# Side-chain swaps in a minibinder against a VapC family toxin

The target was a type II toxin-antitoxin system VapC family toxin from a Candidatus Bathyarchaeota archaeon.

Target sequence: MVVIDASVLLQIPFEEEFTEQARSLVRDVDSIEAPHLLWYEVGNGLIRLYRRKLIDRREAEESLRRLMQIPIRLIEADKIQTLRSALDLQITFYDAAYIDVASKLGTEFYTADNLLYERALKRVKTIHLGII

Starting binder sequence: HRGRVSEEEREELEEQIEVLEKALRAARRIYRQGYREYRRIKAKLKKLADEDEGAAEALKELEAYWREVSVAYSRLKSAIFSQLDRLDERLAQ

Here is the predicted structure of the unmutated complex.
Amino acid sequence: MVVIDASVLLQIPFEEEFTEQARSLVRDVDSIEAPHLLWYEVGNGLIRLYRRKLIDRREAEESLRRLMQIPIRLIEADKIQTLRSALDLQITFYDAAYIDVASKLGTEFYTADNLLYERALKRVKTIHLGII
Amino acid sequence: HRGRVSEEEREELEEQIEVLEKALRAARRIYRQGYREYRRIKAKLKKLADEDEGAAEALKELEAYWREVSVAYSRLKSAIFSQLDRLDERLAQ
């Protein structure tokens, strides 16, 4: 059981610097959990890549469709605890939702985001894809 | 503290955004090409590594080298995206 964020999923459909680690993680773990906002953050990440002309529209749509085939359990984050974590760790409310879910489940949080990795370590066991 | 963006400043920001976007696309293209070459060389060294200590050592060095390349690319990508985000925010003012 692991919690992931969108930075992990956005590695998978392309040949990025941690793609192999992200693909292995998703393939090898028994279950994947995330807060409900995960898919919206993935969608927004694809939009950013499209707007910067790194991918075209077909690639963005196909990538989202393929990523949604990955079985991921969506877990309700506690909003008040999430806010407290965001304030304590000086991160966004959205980032803190991943930490709340990982803390509630007593499980590891995986990310490819450097700043979130450094901040989340203060609260939950956190693994950066680059150190695998 | 900065005020509203002038027309001249808007043109300068848009030019900087275009340059950074081109740099980002080029860096990604270079990384992807290098990754394909790395995979090809790695596969060749793996075939030899069981019976050739030199090949096995070269494989370890290649993997360590590529890990460093991947970390450097990740930092570059993050820096460019961060600057693009700041320029977009300024341009919206």

All structures here were computed rather than measured, as was each verdict on whether a swap helped, hurt or left binding alone.

1. With L84Y, computed binding went down sharply, and the starting design stayed the running best. L84, on the binder's second helix, had packed against the target's R52. The mutant could not be placed reliably on the target, perhaps because a tyrosine ring was too bulky to fit beside that arginine.

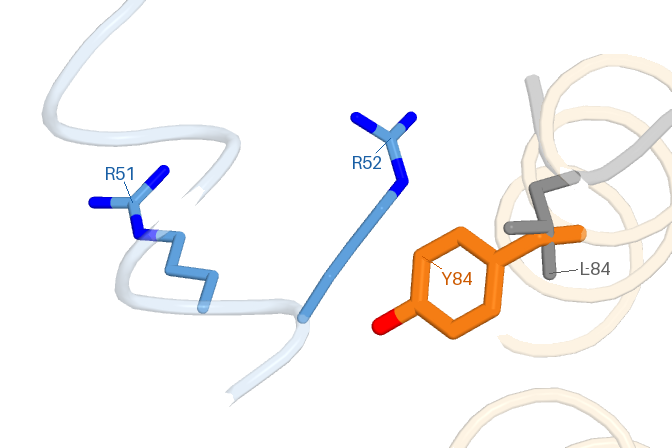
L84Y near target R51 and R52, with the old side chain in gray, the new one in orange and target residues in blue. Dashes in these pictures mark polar contacts in a single prediction; the text follows the consensus of the predictions, so the two can differ.

2. L84A was predicted to be harmless, with no real gain, and was not kept. Alanine still packed on the target's R52, and its backbone made a hydrogen bond to that residue. Elsewhere, binder E21 gained a salt bridge to target K53, while binder R25 lost its packing on target L54. Leucine's bulk was apparently dispensable.

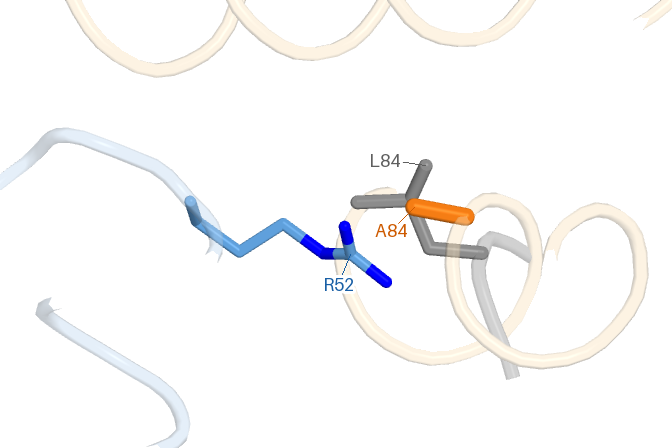
L84A beside target R52.

3. Together, R28Q, R32Q and L84E were predicted to weaken binding severely, leaving no dependable model of the complex. On the binder's first helix, R28 had formed a salt bridge with target E16, packed on L54 and hydrogen-bonded to the L54 backbone, whereas R32 only grazed target F14, E15 and E16. Removing positive charge beside those glutamates may have hurt, but so may replacing L84's contact with target R52.

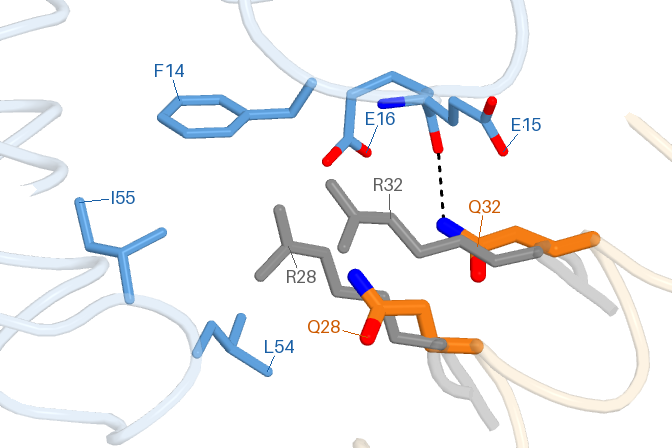
R28Q and R32Q with target F14, E15, E16, L54 and I55.

4. Predicted affinity was far lower for D88N. On the second helix, D88 had formed a salt bridge with the target's R52. Asparagine has nearly the same shape but no charge, so the loss of any well-defined binding mode suggested that the charge itself mattered.

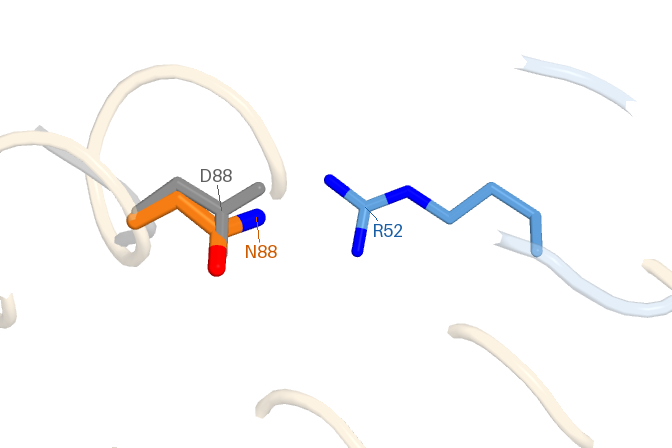
D88N and target R52, with the mutant overlaid on the earlier pose.

5. The combination of K77R, F81S and L84M was predicted to destabilize the complex greatly. All three sat on the second helix, where K77 had paired with target E16 and E17, F81 had brushed R48, L49, R52 and L54, and L84 had rested on R52. Arginine kept the charge in a different shape, and serine removed an aromatic ring, but without a reliable structure no single swap could be blamed.

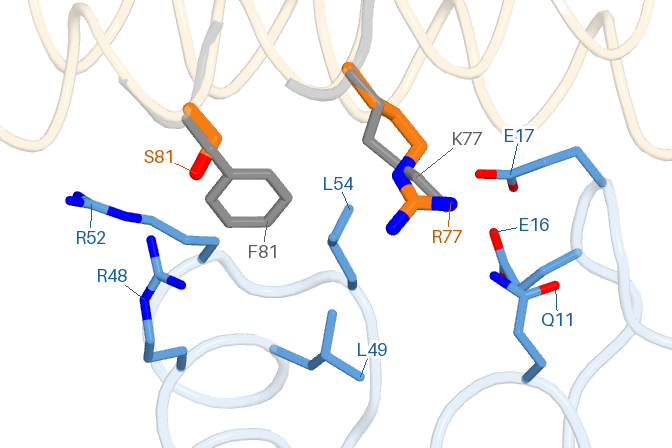
K77R and F81S overlaid on the earlier pose, with target E16, E17, R48, R52 and L54.

6. L84R was predicted to be very harmful, and the mutant found no convincing position on the target. The swap put a long, positive side chain where leucine had packed against the target's own R52. Crowding and charge repulsion were both plausible causes.

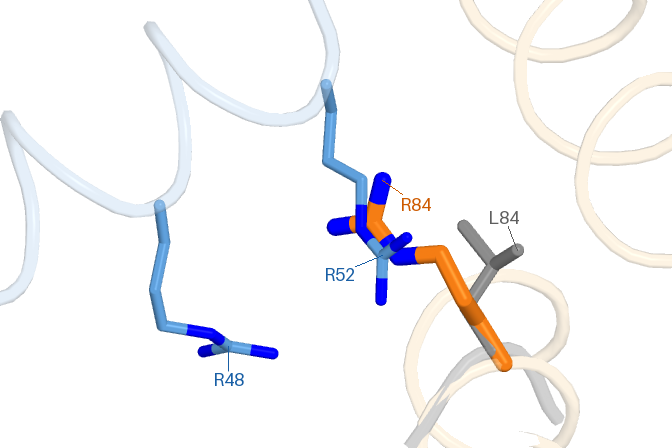
L84R overlaid on the earlier pose, near target R48 and R52.

7. S74P sent computed binding steeply down. The serine had hydrogen-bonded to target E17 and packed on E17 and F18. Proline lacks both the hydroxyl and the backbone NH that a helix relies on, so it may have distorted the second helix as well as removing a contact. No trustworthy complex emerged.

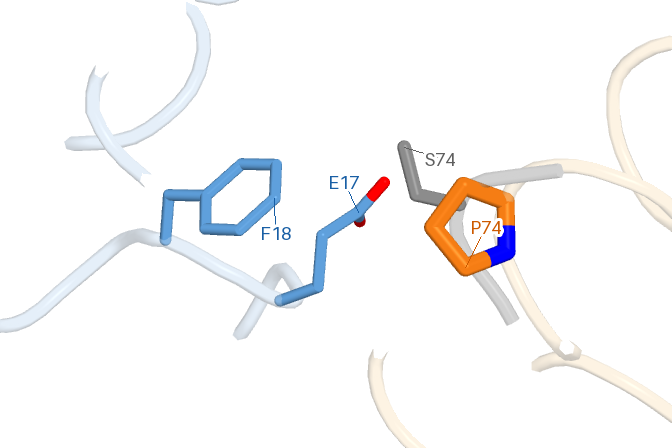
S74P beside target E17 and F18.

8. Predicted affinity was about the same with S70N, so the swap was not adopted. Like serine, asparagine packed on the target's E17, and it added a hydrogen bond to that residue's backbone. The bond may have been worth little because it merely replaced one with water.

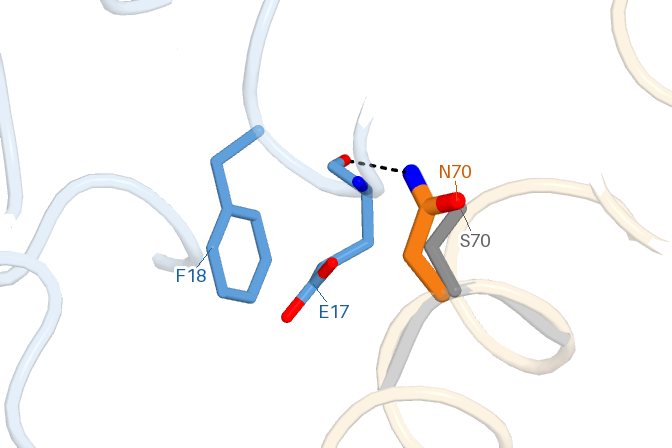
S70N beside target E17 and F18.

9. A mutant carrying E21F, S70N and D85Y was predicted to bind far more weakly and could not be modelled on the target with confidence. Binder E21 had packed on and paired with target R52, and binder D85 had paired with R48. Since S70N was tolerated alone, the likelier cause was one or both of the aromatic rings that replaced these acids opposite the arginines.

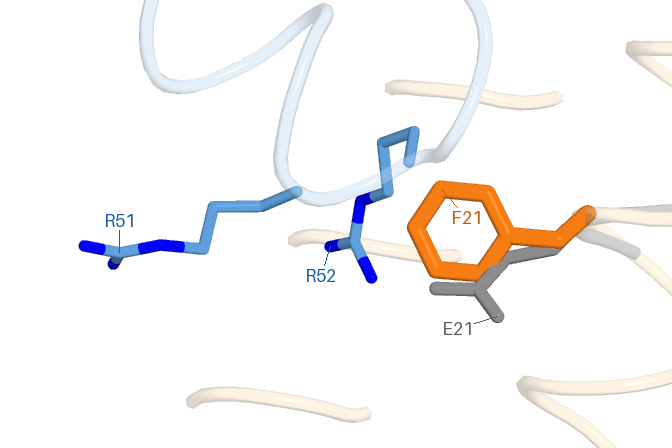
E21F overlaid on the earlier pose, near target R51 and R52.

10. R32N, K77R and D88E in combination were predicted to be highly harmful. The first changed a residue that hardly reached the target. The others kept their charges but lengthened the side chains that had paired with target E16 and E17 (from position 77) and R52 (from 88). Those salt bridges may have needed exact geometry, though the mutant gave no reliable structure and the swaps were not separated.

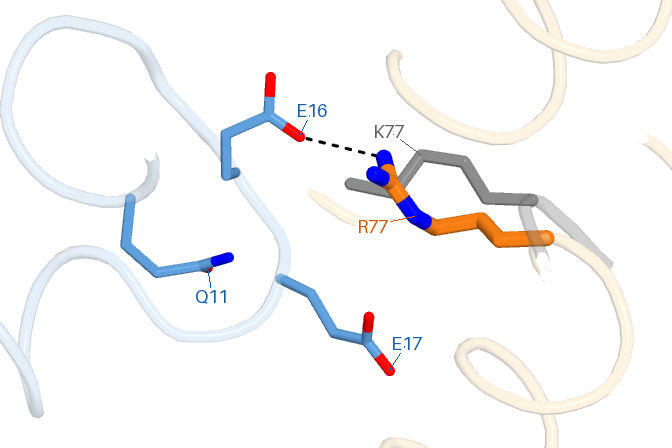
K77R with target Q11, E16 and E17.

11. For R32E, computed binding went down a long way and no clear binding mode survived. R32 had only skimmed the target's F14, E15 and E16, so lost contacts explained little. More probably, the new negative charge was repelled by that acidic loop.

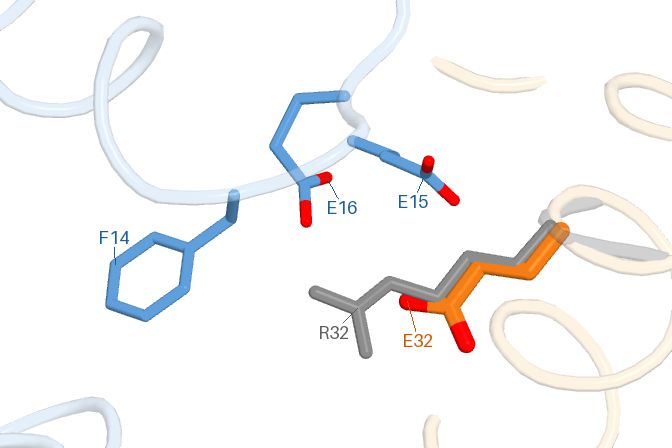
R32E overlaid on the earlier pose, near target F14, E15 and E16.

12. The swaps L24Y, R25M and L84V were jointly predicted to destabilize the complex severely. Binder L24 had packed on target L54, R25 on K53 and L54, and L84 on R52. A tyrosine may have crowded L54, and valine suits a helix less well than leucine, but the mutant's placement was too uncertain to tell which mattered.

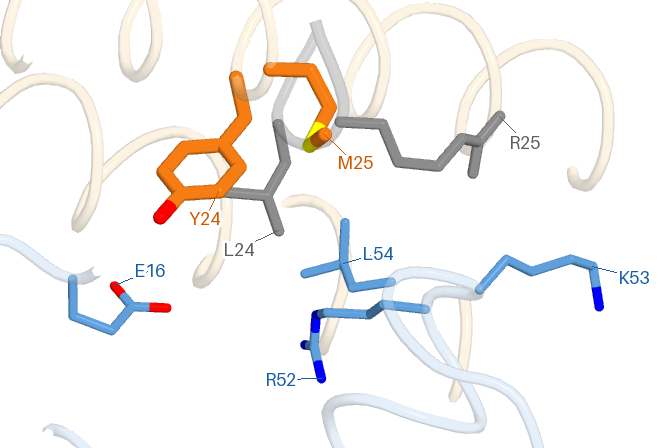
L24Y and R25M with target E16, R52, K53 and L54.

13. Predicted affinity was much lower with R28E, K77S and L84W, and the complex was left poorly defined. Binder R28 and K77 had both paired with target E16, and K77 with E17 too. The mutant reversed one charge, removed the other and put a large ring where leucine had met target R52. Any of these could have been costly.

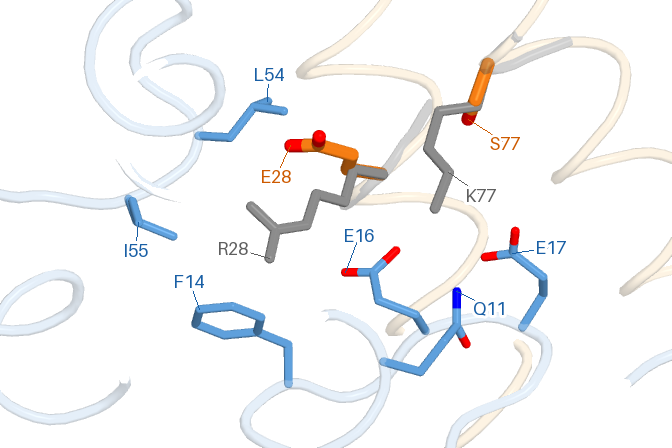
R28E and K77S overlaid on the earlier pose, with target E16, E17, L54 and I55.

14. R25Q was predicted to strengthen binding, and this mutant became the running best. On the first helix, arginine had packed against target K53 and L54. Glutamine kept the L54 contact and hydrogen-bonded to the backbone of R52. A neutral amide probably suited this basic stretch of the target better than another positive charge did.

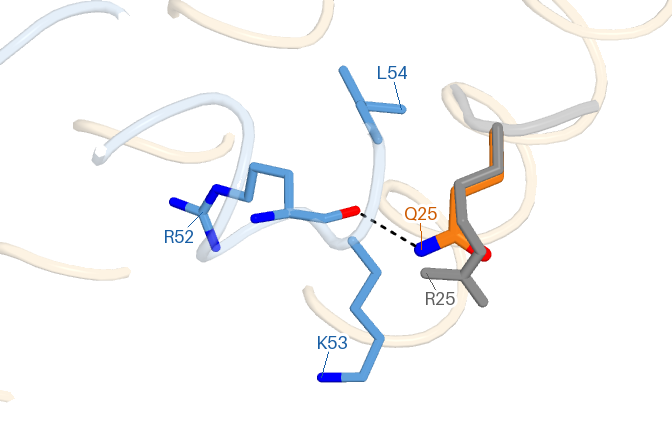
R25Q beside target R52, K53 and L54.

15. Adding E15A, E21N and S70A to the running best left computed binding essentially unchanged, and they were not carried forward. Binder position 15 made no lasting target contact either way, and A70 packed on target E17 as serine had. N21 gave up glutamate's salt bridge and only brushed target R52, while binder F81 lost its packing on L54. That salt bridge seemed expendable, unless another swap compensated.

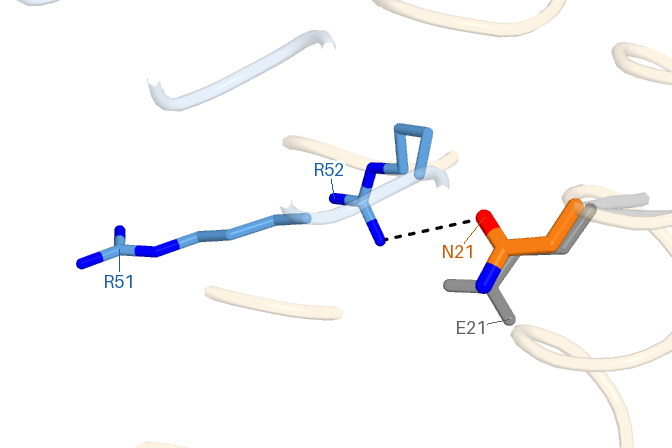
E21N near target R51 and R52.

16. V71L, Y73H and L84A together were predicted to be helpful, and joined R25Q in the running best. Valine had made no sustained target contact, but the longer leucine reached target F18 and G130. H73 packed on target E17 as tyrosine had, and A84 again packed on R52 with a backbone hydrogen bond. Binder E21 and R32 gained salt bridges to target K53 and E16 respectively, and F81 packed on R48. Meanwhile Q25 lost its hydrogen bond, and binder Y35 and S70 stopped packing on target E15 and E17. The new hydrophobic contact from L71 was an appealing explanation, but that swap was not tested alone.

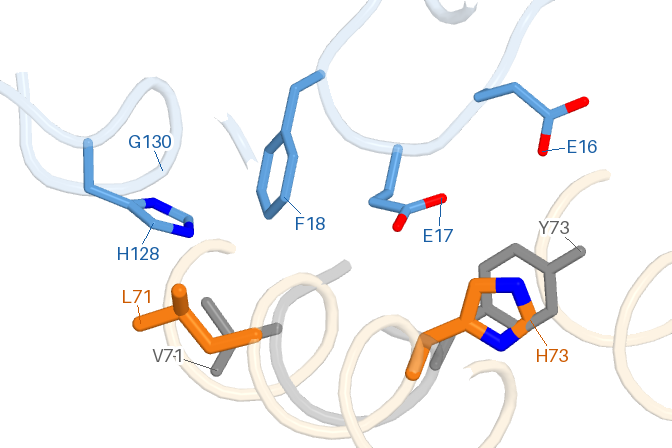
V71L and Y73H with target E16, E17, F18, H128 and G130.

17. R32Q was predicted to weaken binding and was set aside. In the running best, R32 had formed a salt bridge with target E16, whereas glutamine scarcely reached target E15. Along with R32E, this suggested that the acidic loop favored a positive charge here.

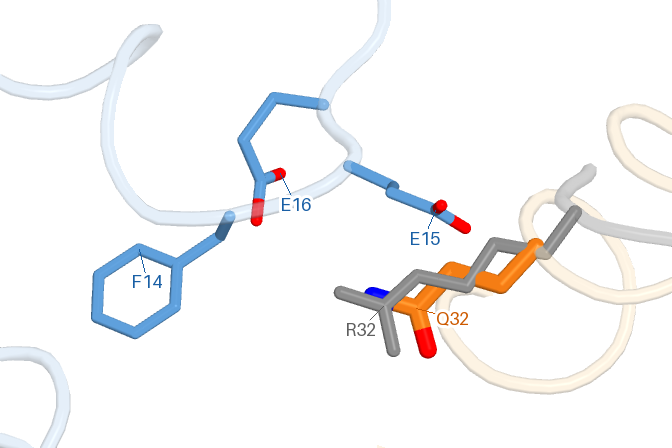
R32Q near target F14, E15 and E16.

18. With E21N alone, computed binding went up, giving a new running best. Glutamate had formed salt bridges with target R52 and K53. The shorter asparagine still packed on R52 and hydrogen-bonded to it and to the backbone of R51. Binder Q25 regained its bond to the R52 backbone and K77 packed on target E17, though A84 lost its backbone bond. These hydrogen bonds had not appeared for N21 in mutant 15, so the benefit may have depended on the surrounding sequence.

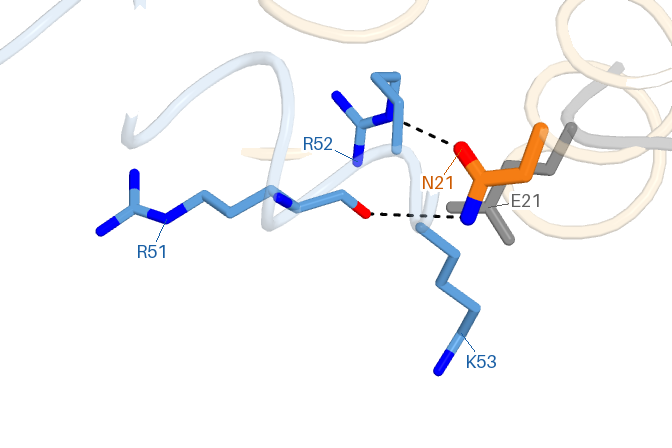
E21N beside target R51, R52 and K53.

19. Y31F, W66F and R75N were predicted to be harmless as a group, but brought no gain and were not kept. F31 packed on target E17 as tyrosine had, suggesting that the hydroxyl was unnecessary. Binder position 66 stayed without a persistent target contact. N75 hydrogen-bonded to target N114, which arginine had only grazed, yet this made no evident difference.

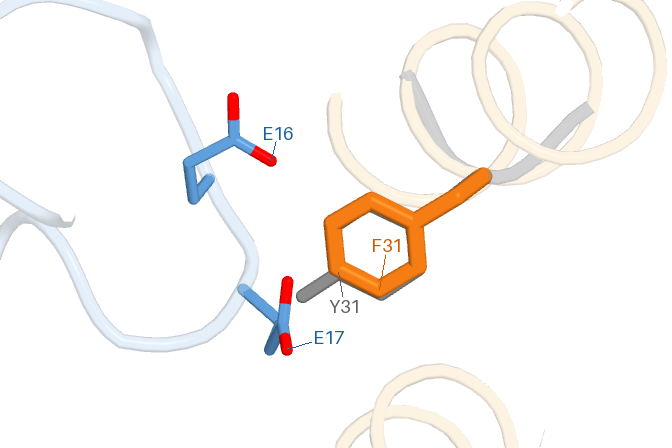
Y31F beside target E16 and E17.

The best design overall was mutant 18, carrying E21N, R25Q, V71L, Y73H and L84A. Its interface was modelled with confidence, and its predicted affinity was far higher than that of the starting design.

Final binder sequence: HRGRVSEEEREELEEQIEVLNKALQAARRIYRQGYREYRRIKAKLKKLADEDEGAAEALKELEAYWREVSLAHSRLKSAIFSQADRLDERLAQ

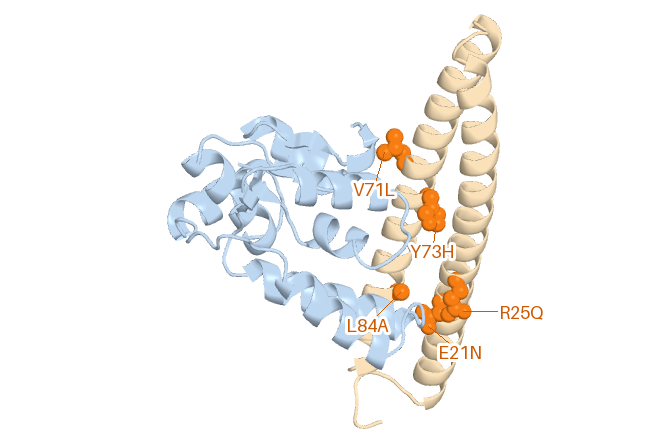
The whole final complex, with the target in pale blue, the binder in pale orange and side chains that differ from the start as orange spheres.

The predictions favored a binder that matched two oppositely charged patches on this target. Facing the acidic loop at target E15 to E17, they favored positive side chains at binder positions 28, 32 and 77, although only 32 was tested alone. R28 and K77 made the final salt bridges, while R32 hydrogen-bonded to the E15 backbone. Facing target R48 and R52, the best design kept aspartates at 85 and 88, with the clearer evidence for 88. At 21 and 25, neutral amides that could reach the backbone of target R51 and R52 were preferred to the original charged residues.

Around these polar contacts, binder L24, R28 and F81 packed on target L54, L71 on F18 and G130, and the rings at 31 and 73 on E17, while Y35 hydrogen-bonded to E20. Position 84 accepted alanine or leucine against target R52, and position 70 tolerated several small side chains. The predictions argued against tyrosine or arginine at 84, proline at 74, and removing the charge at 88 or 32, with an acid at 32 especially costly. An extra hydrogen bond from 70 or 75 brought no evident predicted benefit.